The site on KefF, an ancillary protein of the glutathione-regulated potassium-efflux system in Pseudomonadota, posed a mixed chemical problem. Its helices, strand and loops set small nonpolar side chains among glutamates, glutamines and positive charges. An antibody had to cover the nonpolar spots while accommodating polar groups that would otherwise be content in water. All structures and outcomes described here came from computation, and none was measured in an experiment.

Target sequence: MHALIVVSHPLPDSLTHSVATAIAQGIAESDPQNSSELADLTQEGFNPTFTAEDMAAFHLTGATPAEVVAEQSRIDKADALVLVFPVYWWSMPGLLKGWIDRVFSNGWAYEETADGNVVKKLGRLRVHLVALGAASQKNLRYSRVYRCV

Starting antibody Fv: VH: EVQLQESGPSLVKPSQTLSLTCSVTGDSVFLNKRSWIRKFPGNKLEYMGYISGRAKRYYHPSLKSRISITRDTSKNQYYLQLNSVTTEDTATYYCARYPMEYWGQGTSVTVSS VL: DIVLTQSPATLSVTPGDSVSLSCRASQSIKVDLHWYQQKSHESPRLLIKYGAALASGIPSRFSGSGSGTDFTLSINSVETEDFGMYFCQQDESKPYTFGGGTKLEIK

The two are predicted to dock like this:
């Protein structure tokens, strides 16, 4: 099992990063064949802005932006996606939300059929959210993740 | 800031074992594929292999019989062993974190009597 | 093994010129092609991921295109700091392989 651990935090030495490392350690300890990869959206400079190019891709009238294709390609290599982030204003950070908005596009994450139905394309992927609040540590479920896969 | 640094001998005799260390700071060696790459004279690059997770390893098929990649998480280091070296193993050796955005500075190794 | 063939082997240009470097794969590698720069006495530096995505901190004068077997790295208005070796690398199929490199040198 390979996990992609996505971190969204403005600072490199954050609690969010420490939690991501702890998740990677738990994944490695649960099965010797497990592996993980860190995707630090801030360090990588991912652009969260949804543009006309993204709209064209979602409507299947233009090509998927190159940086979105790169994200989709690394998710395609993973069995699990883990999103680790601080809670800002009762929600996820704008950087992470923008990443979700752009990356989970028509034709990759789902597909509209000719009769107007939507077909899910990521049924193989397990997605986990680790939201960090000011008053709480984290709500991690390492063993449950691996048993579900 | 993620940093990688190779260390080890610059000269190894034929038939001996080449042993290199990659020291990592700013990151955990648990994360990502911890890779070794070498550059031969003449600017030819070879991806030698990686270690990932607790026990997941990959080695280039041409090296499989004589390569070993290991790590020590308490020291945040990982290692290359290449047995039975010949003069054809003379190269600059790099450690890198895959995807290969972070590389060590490289260490030059000469195999000669 | 997937062979990556880079051409030309050497490009001699003047600063301000625009150039294109070619990488051809022996079989389809989809978009799993990455470009690196290596200057003398330095480590490789990632420029382009997955055929076309600009790596963090890389100037916009660098761009990548292609999919399948034919890939191009373009440098719009070469600067003096751009001279050095350029390598393509694929990770669609093991063993991961590099191209033979293109040397970009001052004319």
């Amino acid at each position: 099992m390979h996990a992609l651990i996505v971190v969204s935090h403005p600072l490199p030495d954050s609690l969010t990063h420490s939690v991501a490392t702890a998740i990677a350690q738990g994944i490695a300890e649960s099965d010797p064949q497990n592996s993980s990869e860190l995707a630090d959206l801030t360090q990588e400079g991912f652009n969260p802005t949804f543009t006309a190019e993204d709209m064209a891709a979602f409507h299947l009238t233009g090509a998927t932006p190159a940086e979105v294709v790169a994200e989709q390609s690394r998710i395609d290599k993973a069995d699990a996606l883990v999103l680790v982030f601080p809670v800002y204003w009762w929600s996820m950070p704008g950087l992470l939300k923008g990443w979700i908005d752009r990356v989970f596009s028509n034709g990759w994450a789902y597909e509209e059929t000719a009769d107007g139905n939507v077909v899910k394309k990521l049924g193989r992927l397990r997605v986990h959210l680790v939201a960090l609040g000011a008053a709480s540590q984290k709500n991690l479920r390492y063993s449950r993740v691996y048993r579900c896969v | 800031e993620v940093q990688l640094q190779e260390s080890g001998p610059s000269l190894v005799k034929p038939s001996q074992t080449l042993s290199l260390t990659c020291s990592v700071t700013g990151d955990s060696v648990f994360l990502n594929k911890r890779s070794w790459i070498r550059k031969f004279p003449g600017n030819k690059l070879e991806y030698m292999g990686y270690i990932s997770g607790r026990a997941k390893r990959y080695y280039h098929p041409s090296l499989k019989s004589r390569i070993s990649i290991t790590r020590d998480t308490s020291k945040n280091q990982y290692y290359l062993q290449l047995n039975s070296v010949t003069t054809e193993d003379t190269a600059t050796y790099y450690c890198a974190r895959y995807p290969m955005e972070y590389w060590g500075q490289g260490t030059s190794v000469t195999v000669s009597s | 093994d997937i062979v990556l063939t880079q051409s030309p082997a050497t490009l001699s240009v003047t600063p301000g010129d625009s150039v294109s470097l070619s990488c051809r794969a022996s079989q389809s590698i989809k978009v799993d092609l990455h470009w690196y720069q290596q200057k003398s006495h330095e480590s490789p530096r990632l420029l382009i991921k997955y055929g076309a995505a600009l790596a963090s901190g890389i100037p916009s004068r660098f761009s990548g295109s292609g999919s399948g077997t034919d890939f191009t790295l373009s440098i719009n208005s070469v600067e003096t700091e751009d001279f050095g070796m350029y390598f393509c690398q694929q990770d669609e199929s093991k063993p991961y392989t590099f191209g033979g490199g293109t040397k970009l040198e001052i004319k």

Numbering runs sequentially along each chain and follows no antibody scheme. Antibody residues are labelled heavy or light, and all others belong to the target.

In the starting model, heavy F30 and L31 of CDR-H1 lay against the helix bearing A24 and A28, while heavy N32 hydrogen-bonded to the strand backbone at S36 and L38. CDR-H2 reached the loop at P32, and heavy Y102 hydrogen-bonded to Q43. Light Y50 rested on A70 and S73, and light D91 formed a salt bridge with K77.

## Round 1: heavy 29 and 52, light 56

Heavy V29I, heavy S52L and light S56Y together ranked higher than the start, and this became the best design so far.

Light S56, in CDR-L2, had hydrogen-bonded to the backbone of Q43 and touched E44. Tyrosine gave up that bond but lay across E44 and G45. Glycine has no side chain, so it leaves room for a flat ring to approach the backbone. In CDR-H2, heavy S52 had only grazed N34 and S35, whereas leucine packed against S35, and nearby heavy K56 gained hydrogen bonds to S35 and the Q33 backbone. Heavy 29 made no lasting contact as either residue. Broader packing plausibly helped, though no single swap could be credited.

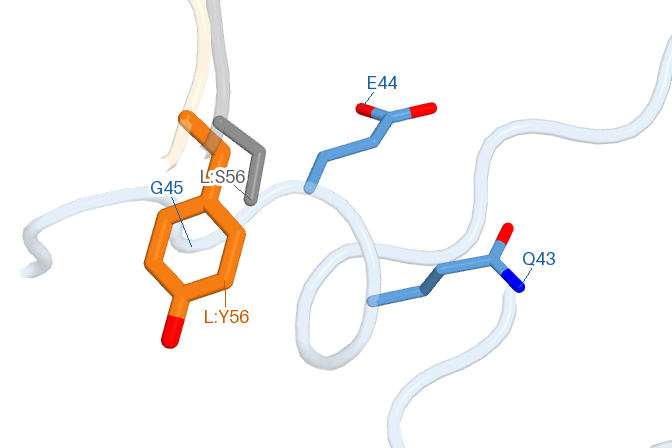
Light S56Y beside Q43, E44 and G45, with the old side chain in gray, the new one in orange and target residues in blue. Here and below, any dashes link polar atoms that lie close in one sampled model; a bond that most other predictions lack is treated as absent in the text.

## Round 2: heavy 30 and 31, light 52

The combination of heavy F30R, heavy L31T and light A52F scored far below the best design so far and was dropped.

Heavy F30 had covered A24, Q25 and A28, but arginine reached only Q25. Heavy L31 had touched A24, S36 and L38, and the shorter, more polar threonine kept only L38. Light F52 added packing on A66, while heavy K56 stopped packing on Q33. The likeliest cost was uncovering the alanines, whose methyl groups suit a hydrocarbon partner and offer nothing to a charge or hydroxyl.

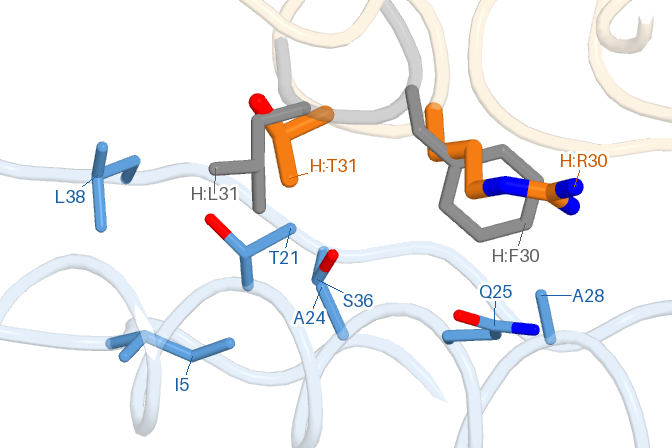
Heavy L31T and F30R near A24, Q25, A28, S36 and L38.

## Round 3: heavy 32, light 50 and 56

A large predicted loss followed heavy N32D, light Y50F and light Y56W, so none was kept.

Aspartate is nearly the same shape as asparagine, and heavy D32 preserved the hydrogen bonds to S36 and L38. However, it placed a negative charge close to E37. Both new light-chain rings kept their predecessors' partners, A70 and S73 for light F50, and E44 and G45 for light W56. Heavy Y102 lost its packing on Q43. Repulsion from E37 was the most evident suspect, although the ring changes may have contributed.

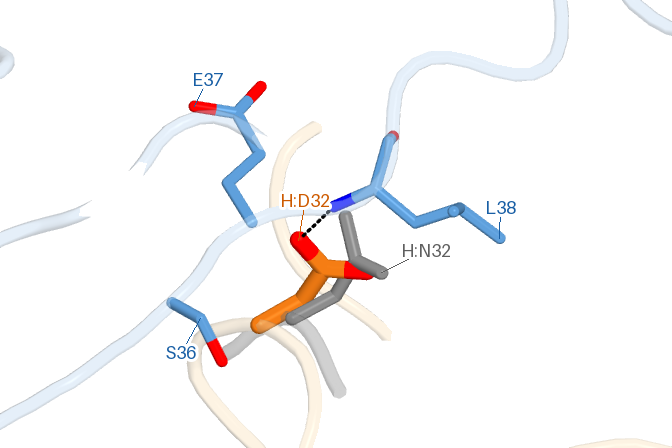
Heavy N32D alongside S36, E37 and L38.

## Round 4: heavy 54, light 31 and 56

With heavy R54Y, light V31I and light Y56V, the antibody was less likely to bind, by the model, and the round 1 design stayed in place.

Heavy Y54 kept the arginine's contact with A28 and traded P32 for packing and a hydrogen bond at E29. Light I31, in CDR-L1, settled onto V69, which valine had only brushed. Light V56 still touched E44 but no longer covered G45. The new contacts did not secure a better result, perhaps because a short, branched side chain could not replace the ring at light 56.

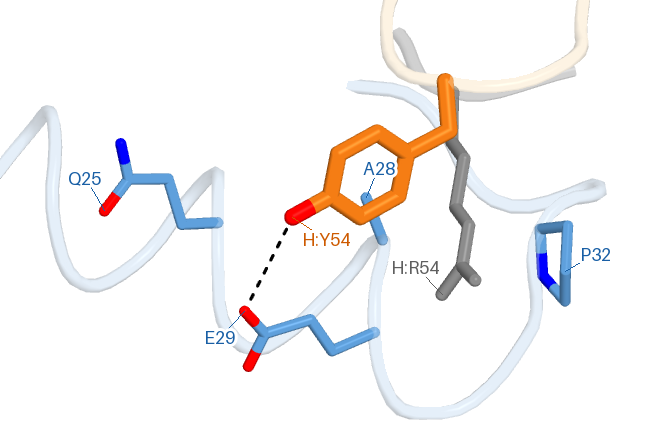
Heavy R54Y near Q25, A28, E29 and P32.

## Round 5: heavy 54

Heavy R54L, made alone, ranked about level with the best design so far and was not adopted.

Leucine retained A28 but let go of P32, and heavy K56 lost its hydrogen bond to the Q33 backbone. Removing a positive charge near E29 might have seemed costly. The unchanged outcome suggested that the arginine contributed little, as is common for exposed charges screened by water.

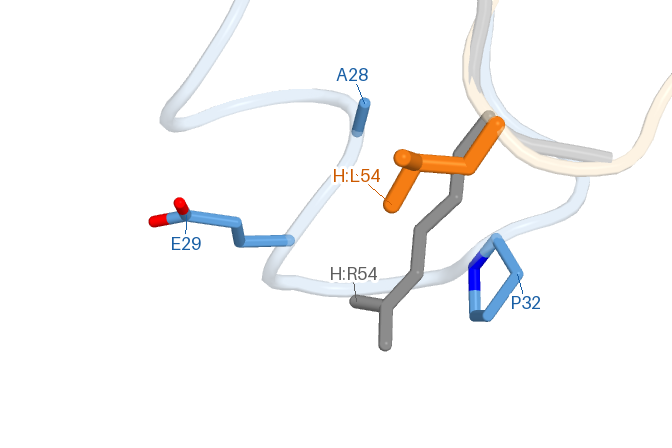
Heavy R54L next to A28, E29 and P32.

## Round 6: heavy 30 and 55, light 32

Heavy F30G, heavy A55S and light D32K brought a predicted loss and were discarded.

Glycine at heavy 30 gave up the ring's whole footprint on A24, Q25 and A28. Heavy S55 still bonded to the P32 backbone and added a hydrogen bond to Q33, though heavy K56 no longer packed there. Light D32 had sat at the edge of contact with K77. With lysine in its place, the salt bridge from light D91 to K77 disappeared, and heavy K33 ended up near K77, positive against positive. Either the bare helix or the disturbed charges could have accounted for the result.

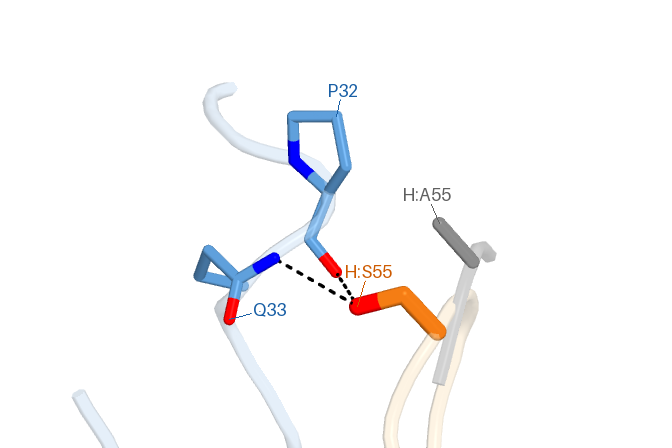
Heavy A55S beside P32 and Q33.

## Round 7: light 56

The single swap light Y56F left the ranking essentially unchanged, and tyrosine was retained.

Phenylalanine lay over E44 and G45 just as tyrosine had. Since the two differ only by a hydroxyl, this clean comparison implied that whatever the position supplied came from the ring.

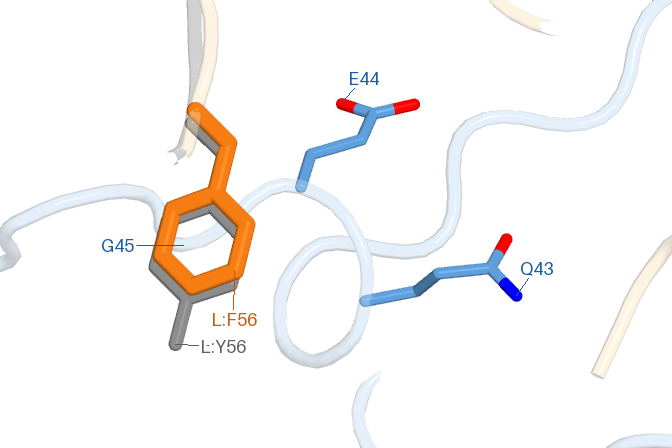
Light Y56F with Q43, E44 and G45.

## Round 8: heavy 28, 30 and 32

A variant carrying heavy S28Q, F30L and N32Y ranked lower than the best design so far and went no further.

Heavy Q28 gained packing on T21, but heavy L30 held only Q25 and left both alanines. Heavy Y32 touched L38 while losing the contact with E37 and the hydrogen bonds to S36 and L38. The bond to S36 had joined backbone to backbone, so its loss suggested that the bulky ring had shifted the loop. A side chain can matter for where it lets the main chain sit.

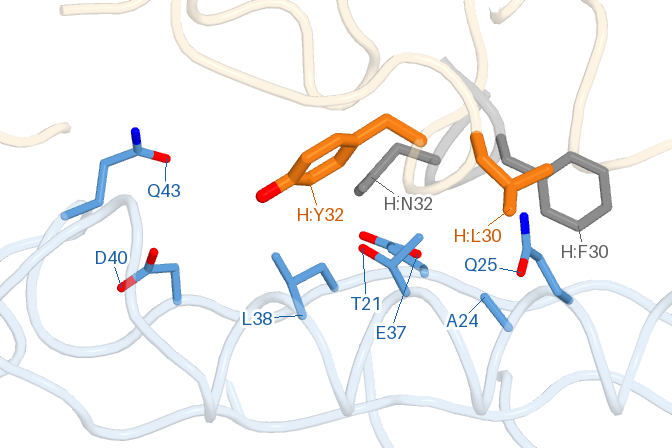
Heavy N32Y and F30L near A24, Q25, E37 and L38.

## Round 9: heavy 31

Heavy L31I on its own scored above the round 1 design and replaced it as the best design so far.

Leucine had packed on A24, S36 and L38. Isoleucine kept A24 and L38, released S36, and reached T21 and E37, spanning helix and strand. The two residues are isomers with similar hydrophobicity, so the predicted gain probably came from shape. Branching closer to the backbone appeared to fit this groove better.

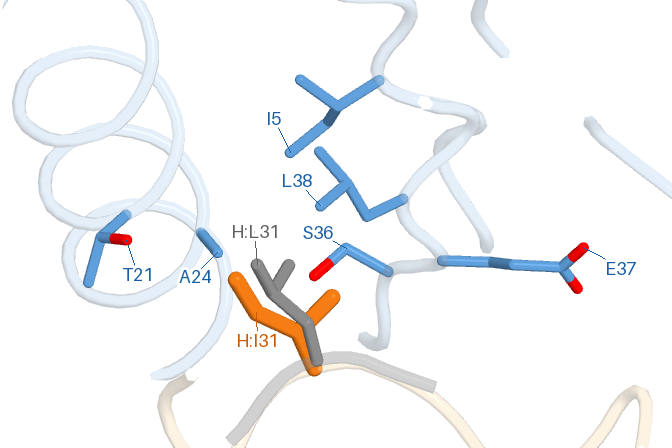
Heavy L31I among T21, A24, S36, E37 and L38.

## Round 10: heavy 30 and 31, light 52

Swapping in heavy F30L, heavy I31N and light A52Q made binding less likely, by the model, and the round 9 design stood.

Heavy N31 hydrogen-bonded to S36 and still touched L38, but lost T21, A24 and E37. An amide must shed water to enter a groove, and the new bond may not have repaid that cost and the lost packing. Heavy L30 touched Q25 and A28, where phenylalanine in this background had touched A28, and light 52 remained marginal to A66. The contacts therefore pointed mainly toward heavy 31.

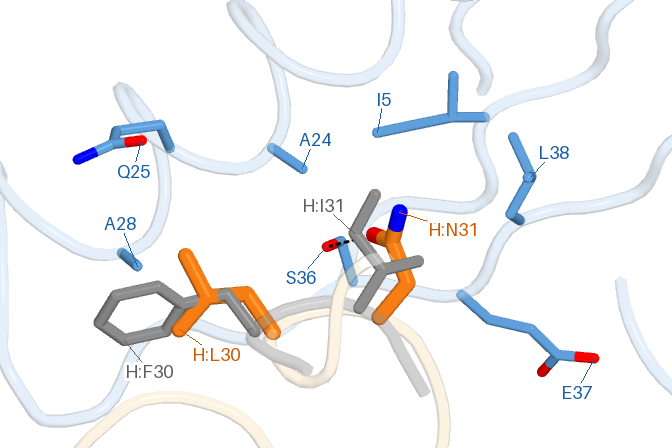
Heavy I31N and F30L near A24, Q25, A28, S36 and L38.

## Round 11: heavy 31 and 32, light 56

Heavy I31N, heavy N32H and light Y56S ranked far lower than the best design so far and were set aside.

The model could not place this antibody reliably, so there were no new contacts to interpret. The swaps had replaced the isoleucine in the groove, the asparagine on the strand and the ring over G45. Disturbing them all at once may have left too little to hold the orientation.

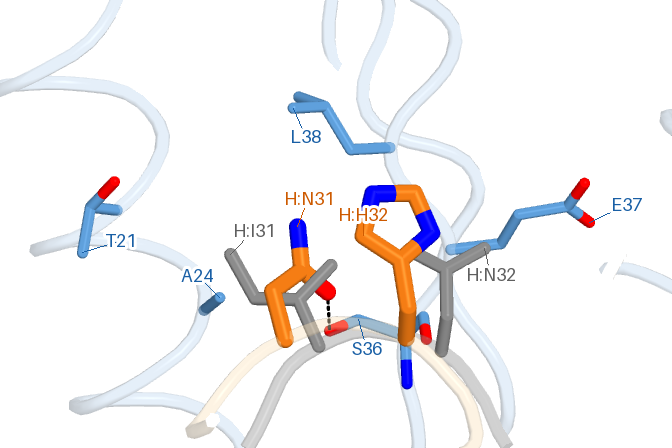
Heavy I31N and N32H with T21, A24, S36, E37 and L38.

## Round 12: heavy 32, 55 and 99

For heavy N32F, A55W and P99K, the predicted loss was large, and again the round 9 design remained.

No dependable arrangement of the complex emerged. Previously, heavy N32 and A55 had each made a backbone-to-backbone hydrogen bond, to S36 and P32 respectively, while heavy P99 in CDR-H3 had skimmed E37. Large rings at such close approaches could have caused crowding, and removing proline could have loosened its loop, but the cause could not be established.

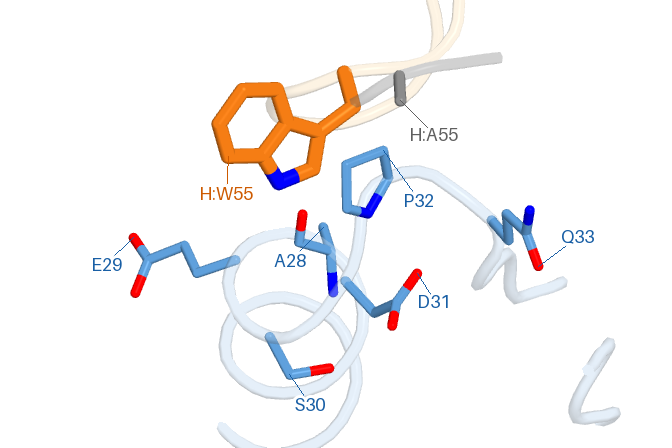
Heavy A55W with E29, P32 and Q33.

## Round 13: heavy 55

Heavy A55R scored about the same as the best design so far, which kept its alanine.

Arginine still packed on P32, but the backbone hydrogen bond to that residue was gone. This suggested that the bond was dispensable and that the position could accept a long, flexible side chain.

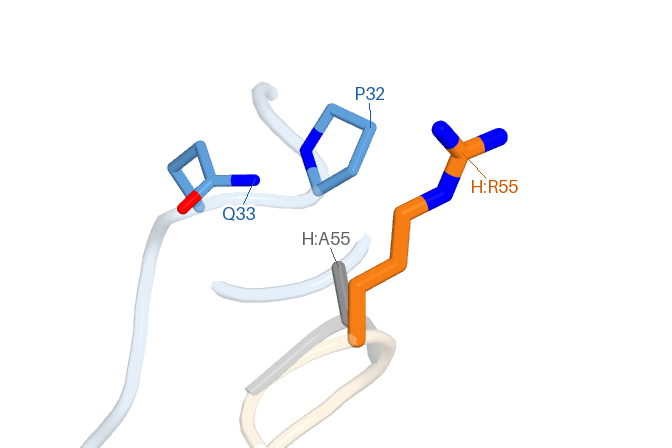
Heavy A55R beside P32 and Q33.

## Round 14: heavy 31 and 52, light 50

Together, heavy I31L, heavy L52I and light Y50N ranked lower and were not carried forward.

Returning to leucine at heavy 31 surrendered T21 and E37, undoing the swap that had been favorable in round 9. Heavy I52 still packed on S35, but heavy A55 came away from P32 and heavy K56 lost its bond to the Q33 backbone. Light N50 kept A70 without reaching S73. The reversal at heavy 31 probably explained part of the loss, leaving the other swaps' shares uncertain.

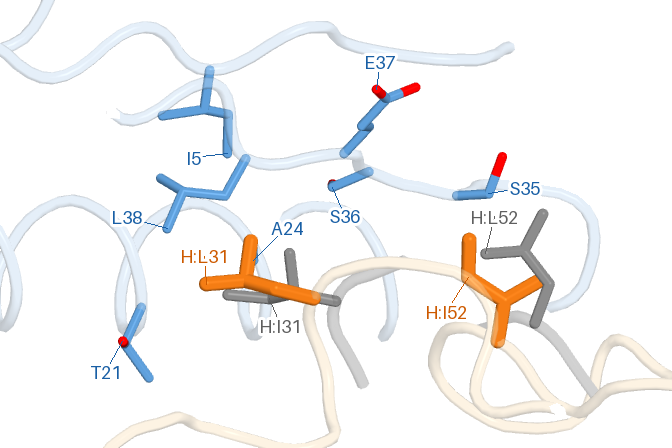
Heavy I31L and L52I near T21, A24, S35, E37 and L38.

## Round 15: heavy 54, 55 and 100

Heavy R54G, A55G and M100N yielded a predicted gain, and all were kept.

Heavy R54 had packed on A28 and P32 and bonded to the E29 backbone, whereas glycine only brushed A28 and P32. Heavy G55 lost the alanine's hold on P32, and heavy 100 had no stable contact before or after. Heavy K56 left S35 and moved its hydrogen bond from the backbone of Q33 to the side chain. Light V31 gained packing on V69, while light K49, in the framework, came near the like-charged R74.

These contacts did not readily explain the gain. Glycines may have let CDR-H2 turn with less strain, or heavy N100 may have acted indirectly.

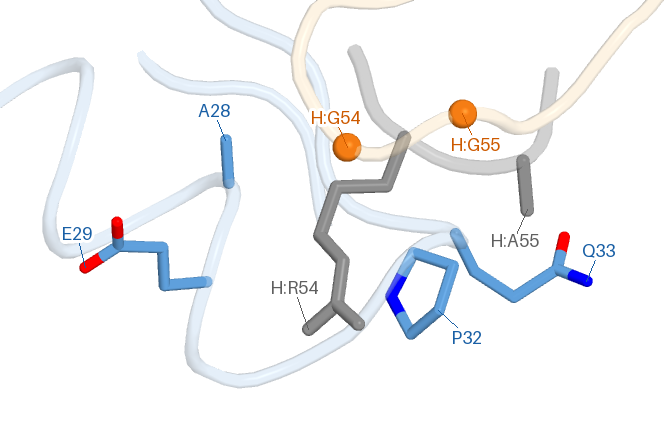
Heavy R54G and A55G near A28, E29, P32 and Q33.

## The resulting design

The round 15 design was the best overall. It ranked far higher than the start, and its interface was predicted with confidence. It carried heavy V29I, L31I, S52L, R54G, A55G and M100N, along with light S56Y.

Final sequence: VH: EVQLQESGPSLVKPSQTLSLTCSVTGDSIFINKRSWIRKFPGNKLEYMGYILGGGKRYYHPSLKSRISITRDTSKNQYYLQLNSVTTEDTATYYCARYPNEYWGQGTSVTVSS VL: DIVLTQSPATLSVTPGDSVSLSCRASQSIKVDLHWYQQKSHESPRLLIKYGAALAYGIPSRFSGSGSGTDFTLSINSVETEDFGMYFCQQDESKPYTFGGGTKLEIK

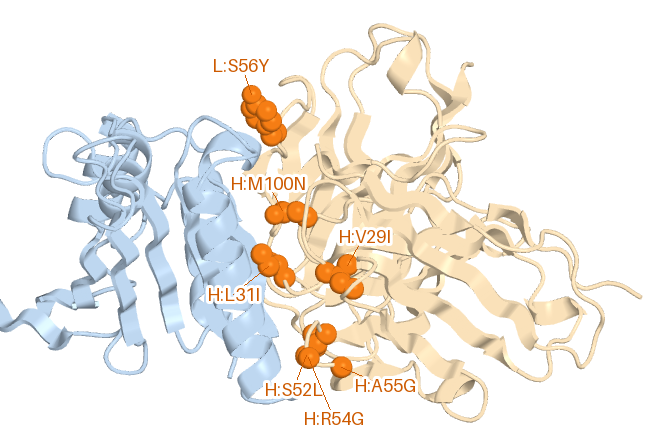
The whole final complex, with the target in pale blue, the antibody in pale orange and side chains that differ from the start as orange spheres.

## What this target wants

The predictions favored a CDR-H1 that covered the helix and paired with the strand. That meant phenylalanine at heavy 30 over A24, Q25 and A28, isoleucine at heavy 31 between T21, A24, E37 and L38, and a small, neutral asparagine at heavy 32 bonding to S36 and L38. Only the preference for isoleucine over leucine was isolated by a single swap.

On the light chain, they favored a ring at light 56 over E44 and G45, with tyrosine and phenylalanine comparable. The higher-ranking designs also kept light Y50 on A70 and S73, and the final one paired light D32 and D91 with K77. In CDR-H2, leucine at heavy 52 against S35 accompanied a predicted gain, while heavy 54 and 55 were permissive enough to need no side chains in the final design.

The changes to avoid, judging from combined swaps that ranked lower, were polar residues at heavy 31, loss of the ring at heavy 30 or light 56, a negative charge or bulky ring at heavy 32, and a positive charge facing K77.